Interviewer: The target is a predicted nucleotidyltransferase from Selenomonas ruminantium, possibly one domain of it: MMQINELMMDYVKELKKIYGHKLMRVSLFGSYARGDNRAYSDINVFVLVDGTENDLHDYSDRLYEMTVEFNMKNDVDVQTLVMSTEYYNKWKYVHPLILNIKDEEIRFYGSLA

The starting antibody Fv is: VH: QVQLLESGAVLARPGTSVKISCKASGFTIKSYYMHWVKQRPGQGLEWIGGNYVNYGHVMYDPKFQGRVTITADTSTSTVFMELSSLRSEDTAVYYCARLLNSSFDYWGQGTLVTVSS VL: DIQMTQSPSSLSASVGDRVTITCKASQDIDEFLSWYQQKPEKAPKSLIYYTDELDDGVPSRFSGSGSGTDYTLTISSLQPEDFATYYCLQTYNGRLTFGGGTKVEIK

The predicted pose of the binder on its target:
């Protein structure tokens, strides 16, 4: 039986293959992070990528294909929210979604500080 | 800056309990898994358990199950470890540590617990 | 539970030597292995995570490698400040296990 921690660690490894050094943060949020999830709950993953929103388009097909394969292999429903550092830093003090993520998140990957 | 500051050294009698604190600054403890590690004098590192605060779960090494309790108070940014029914082999330094990137990236300075009659 | 066998338990070396420390897991840990340095009466310090990723501020003379059950920490040219005890840690599942440690001493 795979626990959420092991699943998240594996997902981080796949994300590193896609984004390399541009991968800045991977966090769990939503019901799994709060501990009120149900058996069929989506696993919500926040991914912060260095760059602009336009830069993110270069990775979107690879991310989608990897996540579909990951979900099939592990019989889970990972739902990934990707933001650029440009967007995140501009809005992080006011945007309701970002504020909710910051309040709920459990960090699995990040640079120090 | 990230810092973990543990409570001071404790001298305890066998059969009593001790509660150690670990105060975090520079980050929000509820966003990270916090763990405790034991080191007996002249010995290696031994994992005690980890607090998965937002899941409502704490995992313990079986050797400590039933004698150790790990809790957290997010309002004071503090994690606690309580060890009961103290024995001489519990004489050790106890470290708190933060888990990130599947590793312990920051450690407390350690709390010496001495158990003697 | 996953057992970690670290070897050697101690070694003697000179400044400038290449030092190799190994950890063997009782099962495949999928590269979820980290390395720590500890000096006397100090807390451990993180060196390497995910087998081969250097933590911030760690000198490039430190490197990690491995896969499956076999993992290695290498110090390419030992410096005076590297005399310490080194530990590996597996984080593959929810029950974490340290290796027994390797004390690196001056020859």

How does it sit?

Designer: Every structure and binding change here is computed, not measured. Numbering is sequential along each chain, and residues without a heavy or light label are the target's. The heavy chain lies along the strand from Ile106 to Tyr109, with heavy Lys30 salt-bridged to Asp103. The light chain covers the helix bearing Met9, Lys13 and Lys16.

Interviewer: What happens with heavy Ser31His/Asn54Gly and light Gly94Thr?

Designer: Heavy Ser31 bonds to the Glu105 and Arg107 backbones, heavy Asn54 grazes Ala33, Arg34, Glu104 and Ile106, and light Gly94 brushes Glu6. Computed binding goes up, making this the current lead. The histidine keeps those bonds and reaches Asp103, while the threonine hydrogen-bonds to Glu6. Either may help, despite heavy Tyr33 losing its bond to Asn5.

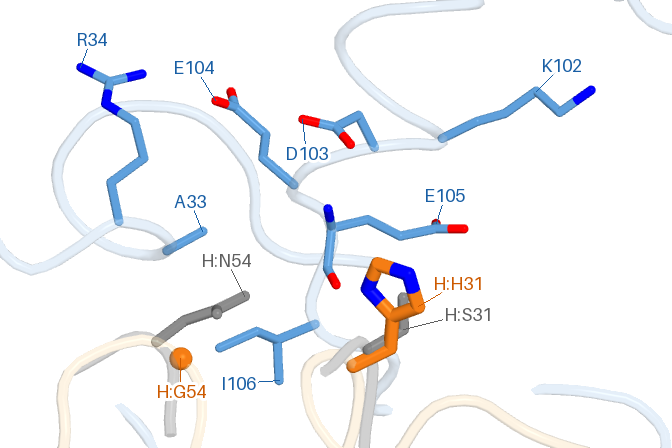
Heavy Ser31His/Asn54Gly near Ala33, Arg34 and Lys102 to Ile106, with old side chains gray, new ones orange and target residues blue. Throughout, dashed lines are the polar contacts of just the one model drawn; some don't hold up in repeat predictions, and the text doesn't count them.

Interviewer: And heavy Leu100Val/Asp105Thr with light Glu31Asp/Phe32Glu?

Designer: Heavy Leu100 rests against Arg107 to Tyr109, and heavy Asp105 against Leu112. Light Glu31 pairs with Lys13, and light Phe32 covers Met9 and Lys13. The variant is predicted to bind far worse. It has no reliable placement, so I can only suspect the loss of nonpolar surface.

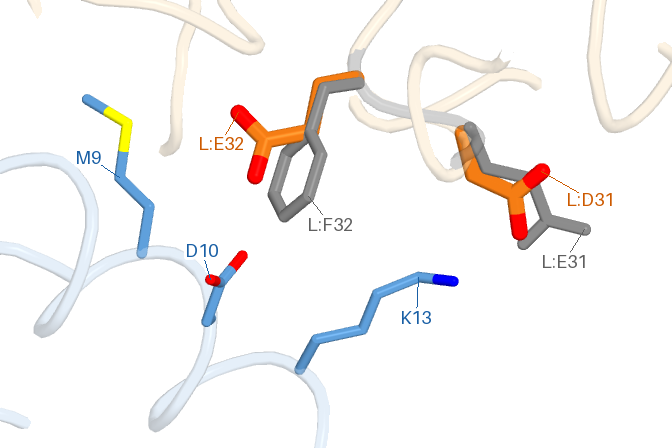
Light Glu31Asp/Phe32Glu laid onto the earlier pose, beside Met9, Asp10 and Lys13.

Interviewer: What about light Tyr92Arg?

Designer: The tyrosine only skims Glu6. With arginine the design is predicted to bind better and becomes the current lead. A salt bridge forms with Asp10, so a long, positive side chain appears to suit this acidic stretch of helix.

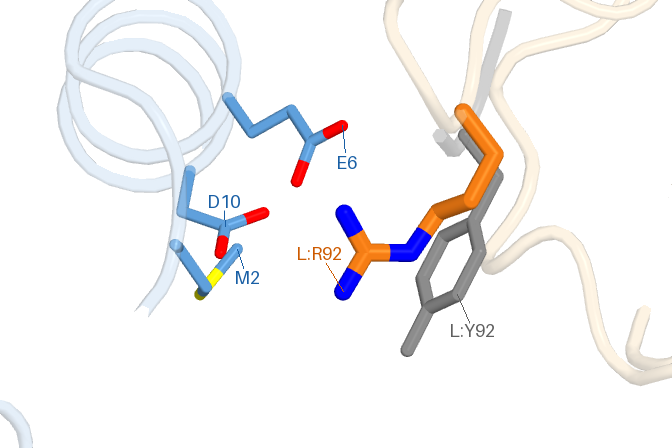
Light Tyr92Arg with Met2, Glu6 and Asp10.

Interviewer: How does heavy Tyr33Phe/Tyr55Ile/Ser102Asn fare?

Designer: Heavy Tyr33 touches Asn5, Ile106 and Phe108, heavy Tyr55 grazes Ala33 and Gly35, and heavy Ser102 meets Met9. Computed binding goes down. The isoleucine settles against Ala33 to Gly35 and the asparagine still meets Met9, but the phenylalanine loses Asn5. No edit can be singled out.

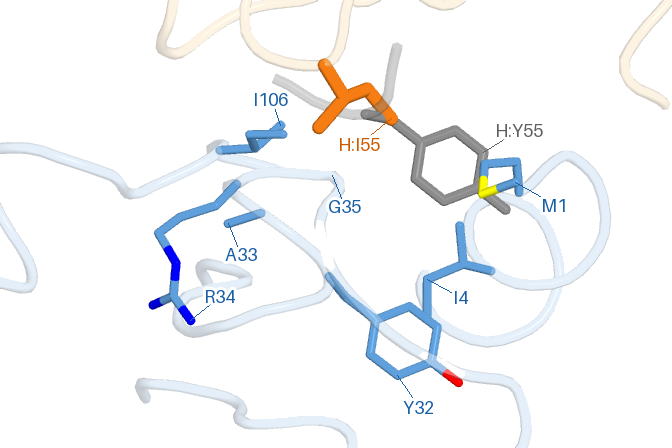
Heavy Tyr55Ile near Ile4, Tyr32 to Gly35 and Ile106.

Interviewer: And heavy Asn101Asp?

Designer: The asparagine bonds backbone to backbone with Phe108, leans on Tyr109 and bonds to the Gly110 backbone. Predicted binding falls sharply. Aspartate keeps the Tyr109 and Gly110 contacts but loses the Phe108 bond, suggesting that in this setting the loop pairs less well with the strand.

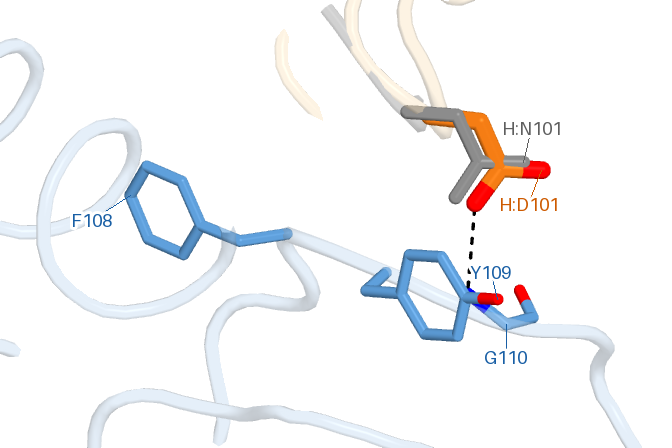
Heavy Asn101Asp beside Phe108, Tyr109 and Gly110.

Interviewer: What does light Asp30Ser do?

Designer: The aspartate has a salt bridge and a backbone bond to Lys13, but sits near the like charge of Asp10. Computed binding stays about level, so the current lead stands. Serine keeps only the backbone bond. Losing an attraction and a repulsion together may cancel out.

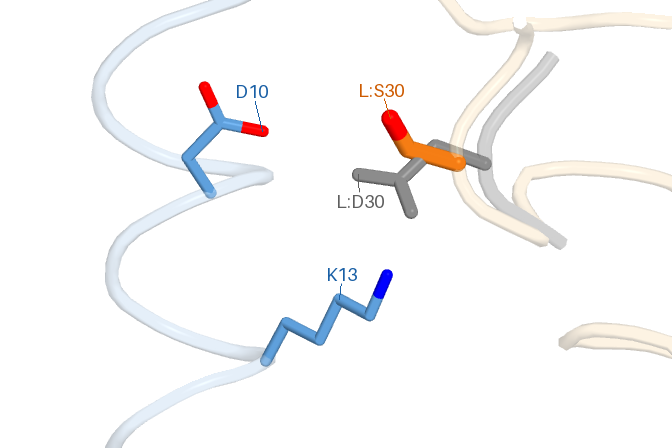
Light Asp30Ser with Asp10 and Lys13.

Interviewer: And light Phe32Val?

Designer: The ring lies over Met9 and Lys13. This variant is predicted to bind far worse. Valine hardly reaches either residue, so being hydrophobic seems insufficient when the side chain is too short.

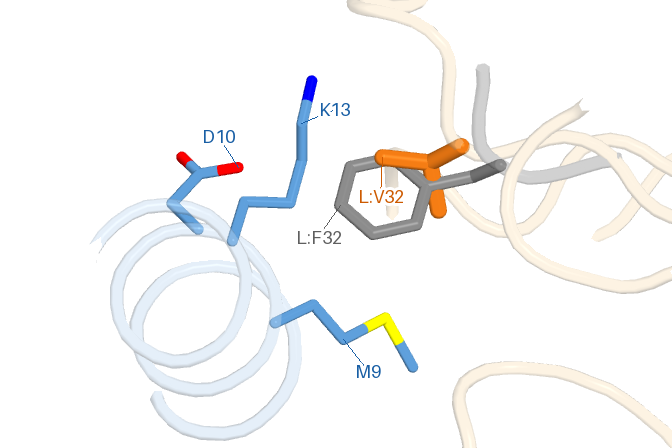
Light Phe32Val facing Met9, Asp10 and Lys13.

Interviewer: What comes of heavy Tyr33Leu/Tyr52Ile/Leu100Ile/Asn101Asp?

Designer: Heavy Tyr33, Leu100 and Asn101 hold the strand as before, while heavy Tyr52 brushes Asn5. Computed binding goes up, and all four edits enter the current lead. Heavy Leu33 keeps Ile106 and Phe108, heavy Ile52 meets Asn5, and heavy Ile100 extends to Ser111. Heavy Asp101 now retains the Phe108 backbone bond it lost alone, so its effect seems to depend on its neighbours.

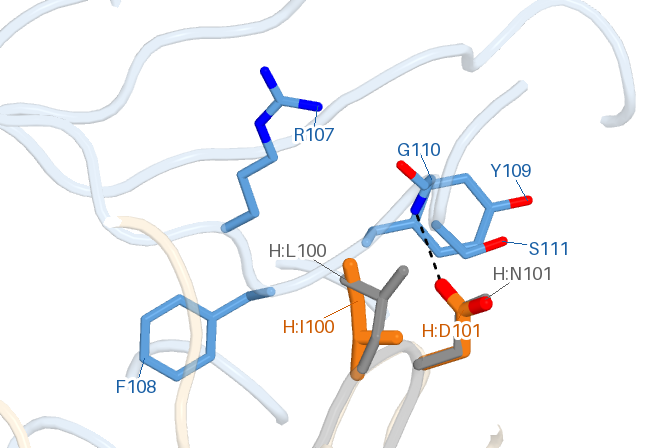
Heavy Leu100Ile/Asn101Asp along Arg107 to Ser111.

Interviewer: And heavy Gly54Ile/Ile100Gly with light Phe32Tyr/Tyr50Leu?

Designer: Heavy Gly54 has no steady contact, and heavy Ile100 spans Arg107 to Tyr109 and Ser111. Light Phe32 covers Met9 and Lys13, and light Tyr50 touches Lys16 and Tyr109. Computed binding drops steeply, and no dependable pose emerges. Stripping the side chain from heavy 100 is a plausible cause, though untested alone.

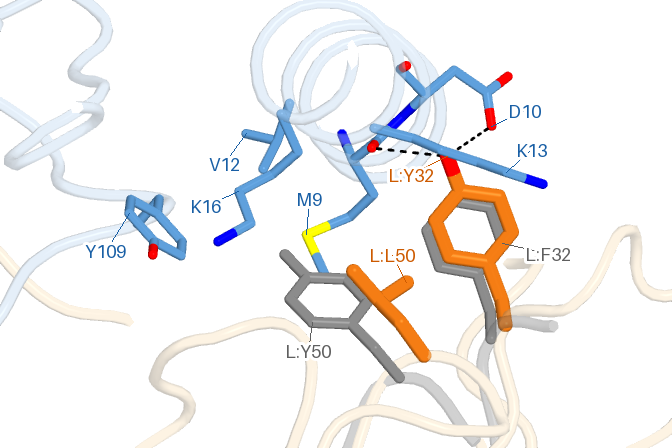
Light Phe32Tyr/Tyr50Leu near Met9, Lys13, Lys16 and Tyr109.

Interviewer: What about heavy Gly54Val/Asp101Ser with light Phe32Trp?

Designer: Heavy Gly54 is still free, heavy Asp101 holds Phe108 to Gly110, and light Phe32 covers Met9 and Lys13. The design is predicted to bind worse. Serine keeps the aspartate's contacts, valine grazes Ile106, and tryptophan trades Lys13 for Val12. The pose shifts, perhaps to accommodate the added bulk, and heavy Ile100 loses Ser111.

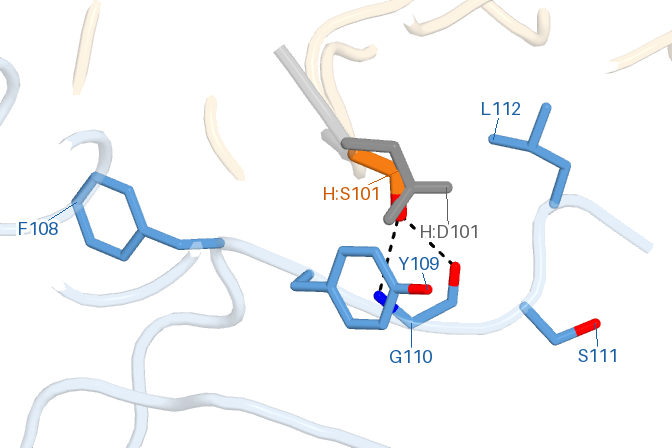
Heavy Asp101Ser beside Phe108 to Leu112.

Interviewer: And heavy Gly54Tyr/Leu99Lys/Asp105Ser?

Designer: Heavy Gly54 makes no lasting contact, heavy Leu99 skims Met9, and heavy Asp105 skims Ser111. Computed binding goes down a long way. The lysine only brushes Met9, the other two find no steady partner, and heavy Val53 loses Ile4. These small contact changes don't explain the drop, although a charge beside nonpolar Met9 could be costly.

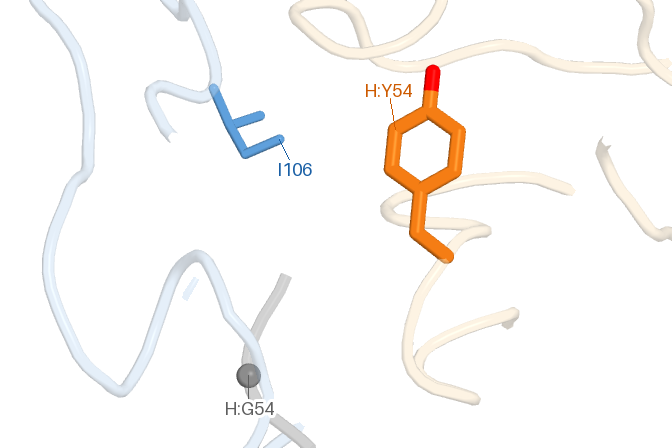
Heavy Gly54Tyr near Ile106, with the old binder laid onto the new pose.

Interviewer: What does heavy Ile52Thr change?

Designer: The isoleucine rests against Asn5. Predicted binding is essentially unchanged, and the current lead keeps isoleucine. Threonine makes the same contact, so a small branched side chain, polar or not, seems adequate.

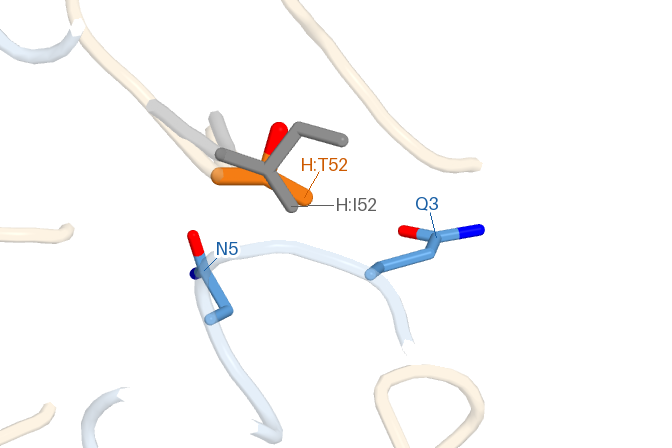
Heavy Ile52Thr with Gln3 and Asn5.

Interviewer: And heavy Ile52Thr/Val53Leu with light Asp30Leu/Phe32Gln?

Designer: Heavy Ile52 meets Asn5, heavy Val53 meets Ile4, light Asp30 pairs with Lys13, and light Phe32 covers Met9 and Lys13. Computed binding holds about steady, so nothing is carried forward. Both heavy contacts persist, while light Leu30 gives up the salt bridge. Glutamine reaches Met9 and hydrogen-bonds to Asp10, which may make up for the missing ring.

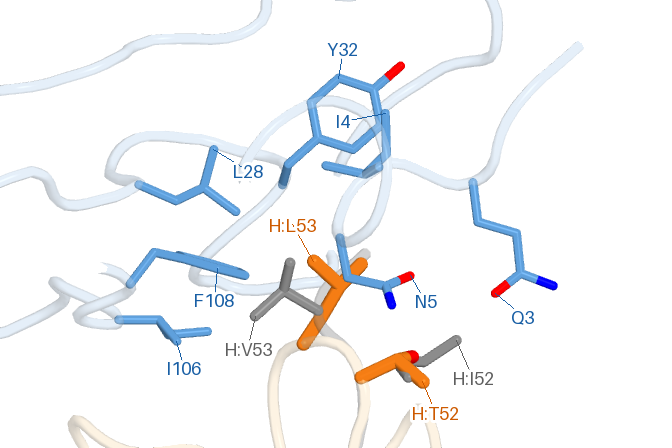
Heavy Ile52Thr/Val53Leu near Gln3 to Asn5, Ile106 and Phe108.

Interviewer: How does heavy Tyr55Ile/Leu99Phe fare?

Designer: Heavy Tyr55 now just grazes Gly35, and heavy Leu99 grazes Met9. The pair is predicted to bind better and joins the current lead. Isoleucine fits against Ala33 to Gly35, phenylalanine reaches Met9 properly, and heavy Ile52 gains Ile106. Closer packing probably helps, but the credit can't be divided, and this isoleucine also appears in an earlier variant with lower computed binding.

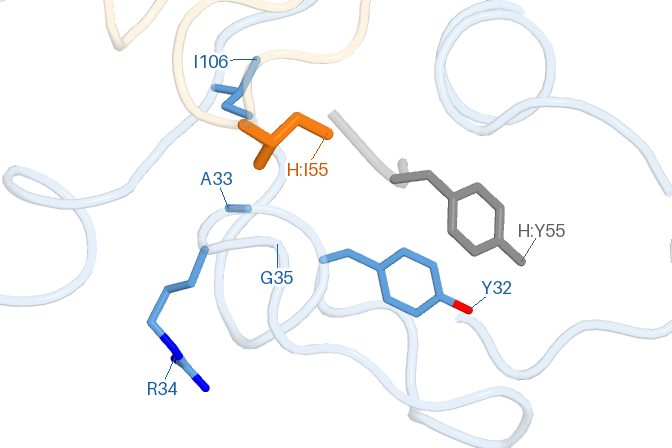
Heavy Tyr55Ile near Tyr32 to Gly35 and Ile106, with the old binder laid onto the new pose.

Interviewer: And heavy Leu33Thr/Ile52Val/Ile100Phe/Asp101Thr?

Designer: Heavy Leu33 touches Phe108, heavy Ile52 touches Ile106, and heavy Ile100 and Asp101 grip the stretch from Arg107 to Ser111. The prediction is for far worse binding. Valine keeps Ile106, but the other three all lose Phe108, backbone bond included. Heavy Phe100 and Thr101 instead reach Gly110 and Leu112, suggesting that the loop slides out of register.

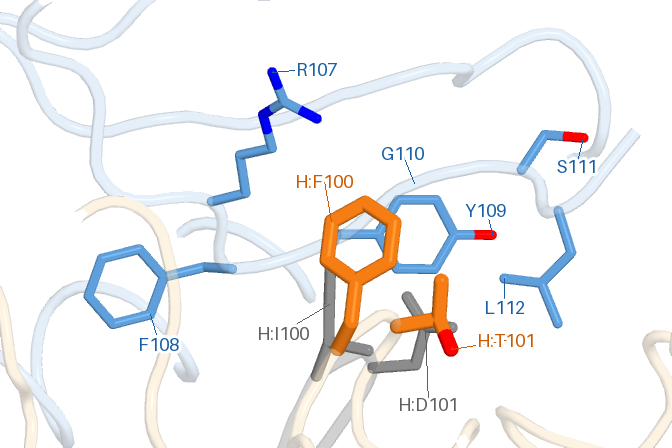
Heavy Ile100Phe/Asp101Thr along Arg107 to Leu112.

Interviewer: What about light Tyr50Leu/Asp56Met/Thr91Tyr?

Designer: Light Tyr50 bridges Lys16 and Tyr109, light Asp56 touches Leu112, and light Thr91 brushes Met9. Computed binding goes down. Leucine exchanges Tyr109 for Lys13, methionine hardly meets Leu112, and the new tyrosine lies against Met9. That gain may not repay the lost link between helix and strand.

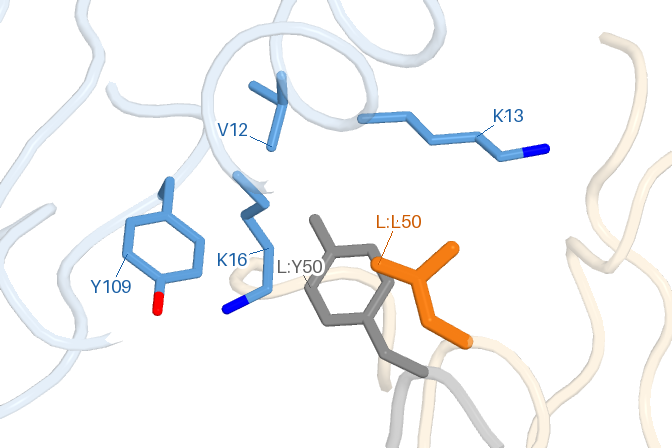
Light Tyr50Leu with Val12, Lys13, Lys16 and Tyr109.

Interviewer: Which design is best overall?

Designer: The current lead, with heavy Ser31His/Tyr33Leu/Tyr52Ile/Asn54Gly/Tyr55Ile/Leu99Phe/Leu100Ile/Asn101Asp and light Tyr92Arg/Gly94Thr. It is predicted to bind far better than the start, with a confidently modelled interface: VH: QVQLLESGAVLARPGTSVKISCKASGFTIKHYLMHWVKQRPGQGLEWIGGNIVGIGHVMYDPKFQGRVTITADTSTSTVFMELSSLRSEDTAVYYCARFIDSSFDYWGQGTLVTVSS VL: DIQMTQSPSSLSASVGDRVTITCKASQDIDEFLSWYQQKPEKAPKSLIYYTDELDDGVPSRFSGSGSGTDYTLTISSLQPEDFATYYCLQTRNTRLTFGGGTKVEIK

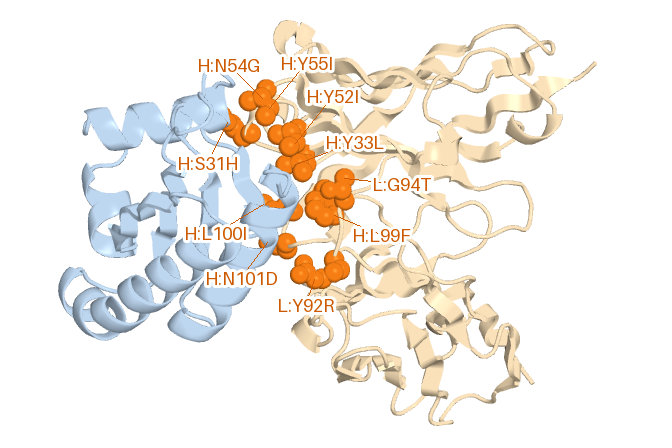
The final complex, with the target pale blue, the binder pale orange and side chains that differ from the start as orange spheres.

Interviewer: So what does this target want from a binder?

Designer: The predictions favor holding strand and helix together. On the strand, they favor backbone bonds from heavy 31 to Arg107 and heavy 101 to Phe108, with a medium aliphatic side chain at heavy 100 and nonpolar contact with Phe108 from heavy 33. Aspartate at heavy 101 appears acceptable only where that backbone pairing survives.

On the helix, they favor side chains long enough to reach Met9, such as phenylalanine at light 32 and heavy 99, and a tyrosine at light 50 linking Lys16 to Tyr109. Arginine at light 92, opposite Asp10, is the one gain isolated by a single edit. The best design also offers acids to Lys13 and Lys16, and threonine at light 94 to Glu6.

Light 30 and heavy 52 look tolerant. The predictions argue against a short side chain at light 32 and against changes that pull the heavy chain off Phe108. Replacing heavy Gly54 or shrinking heavy 100 also accompanies lower computed binding, though only ever alongside other edits.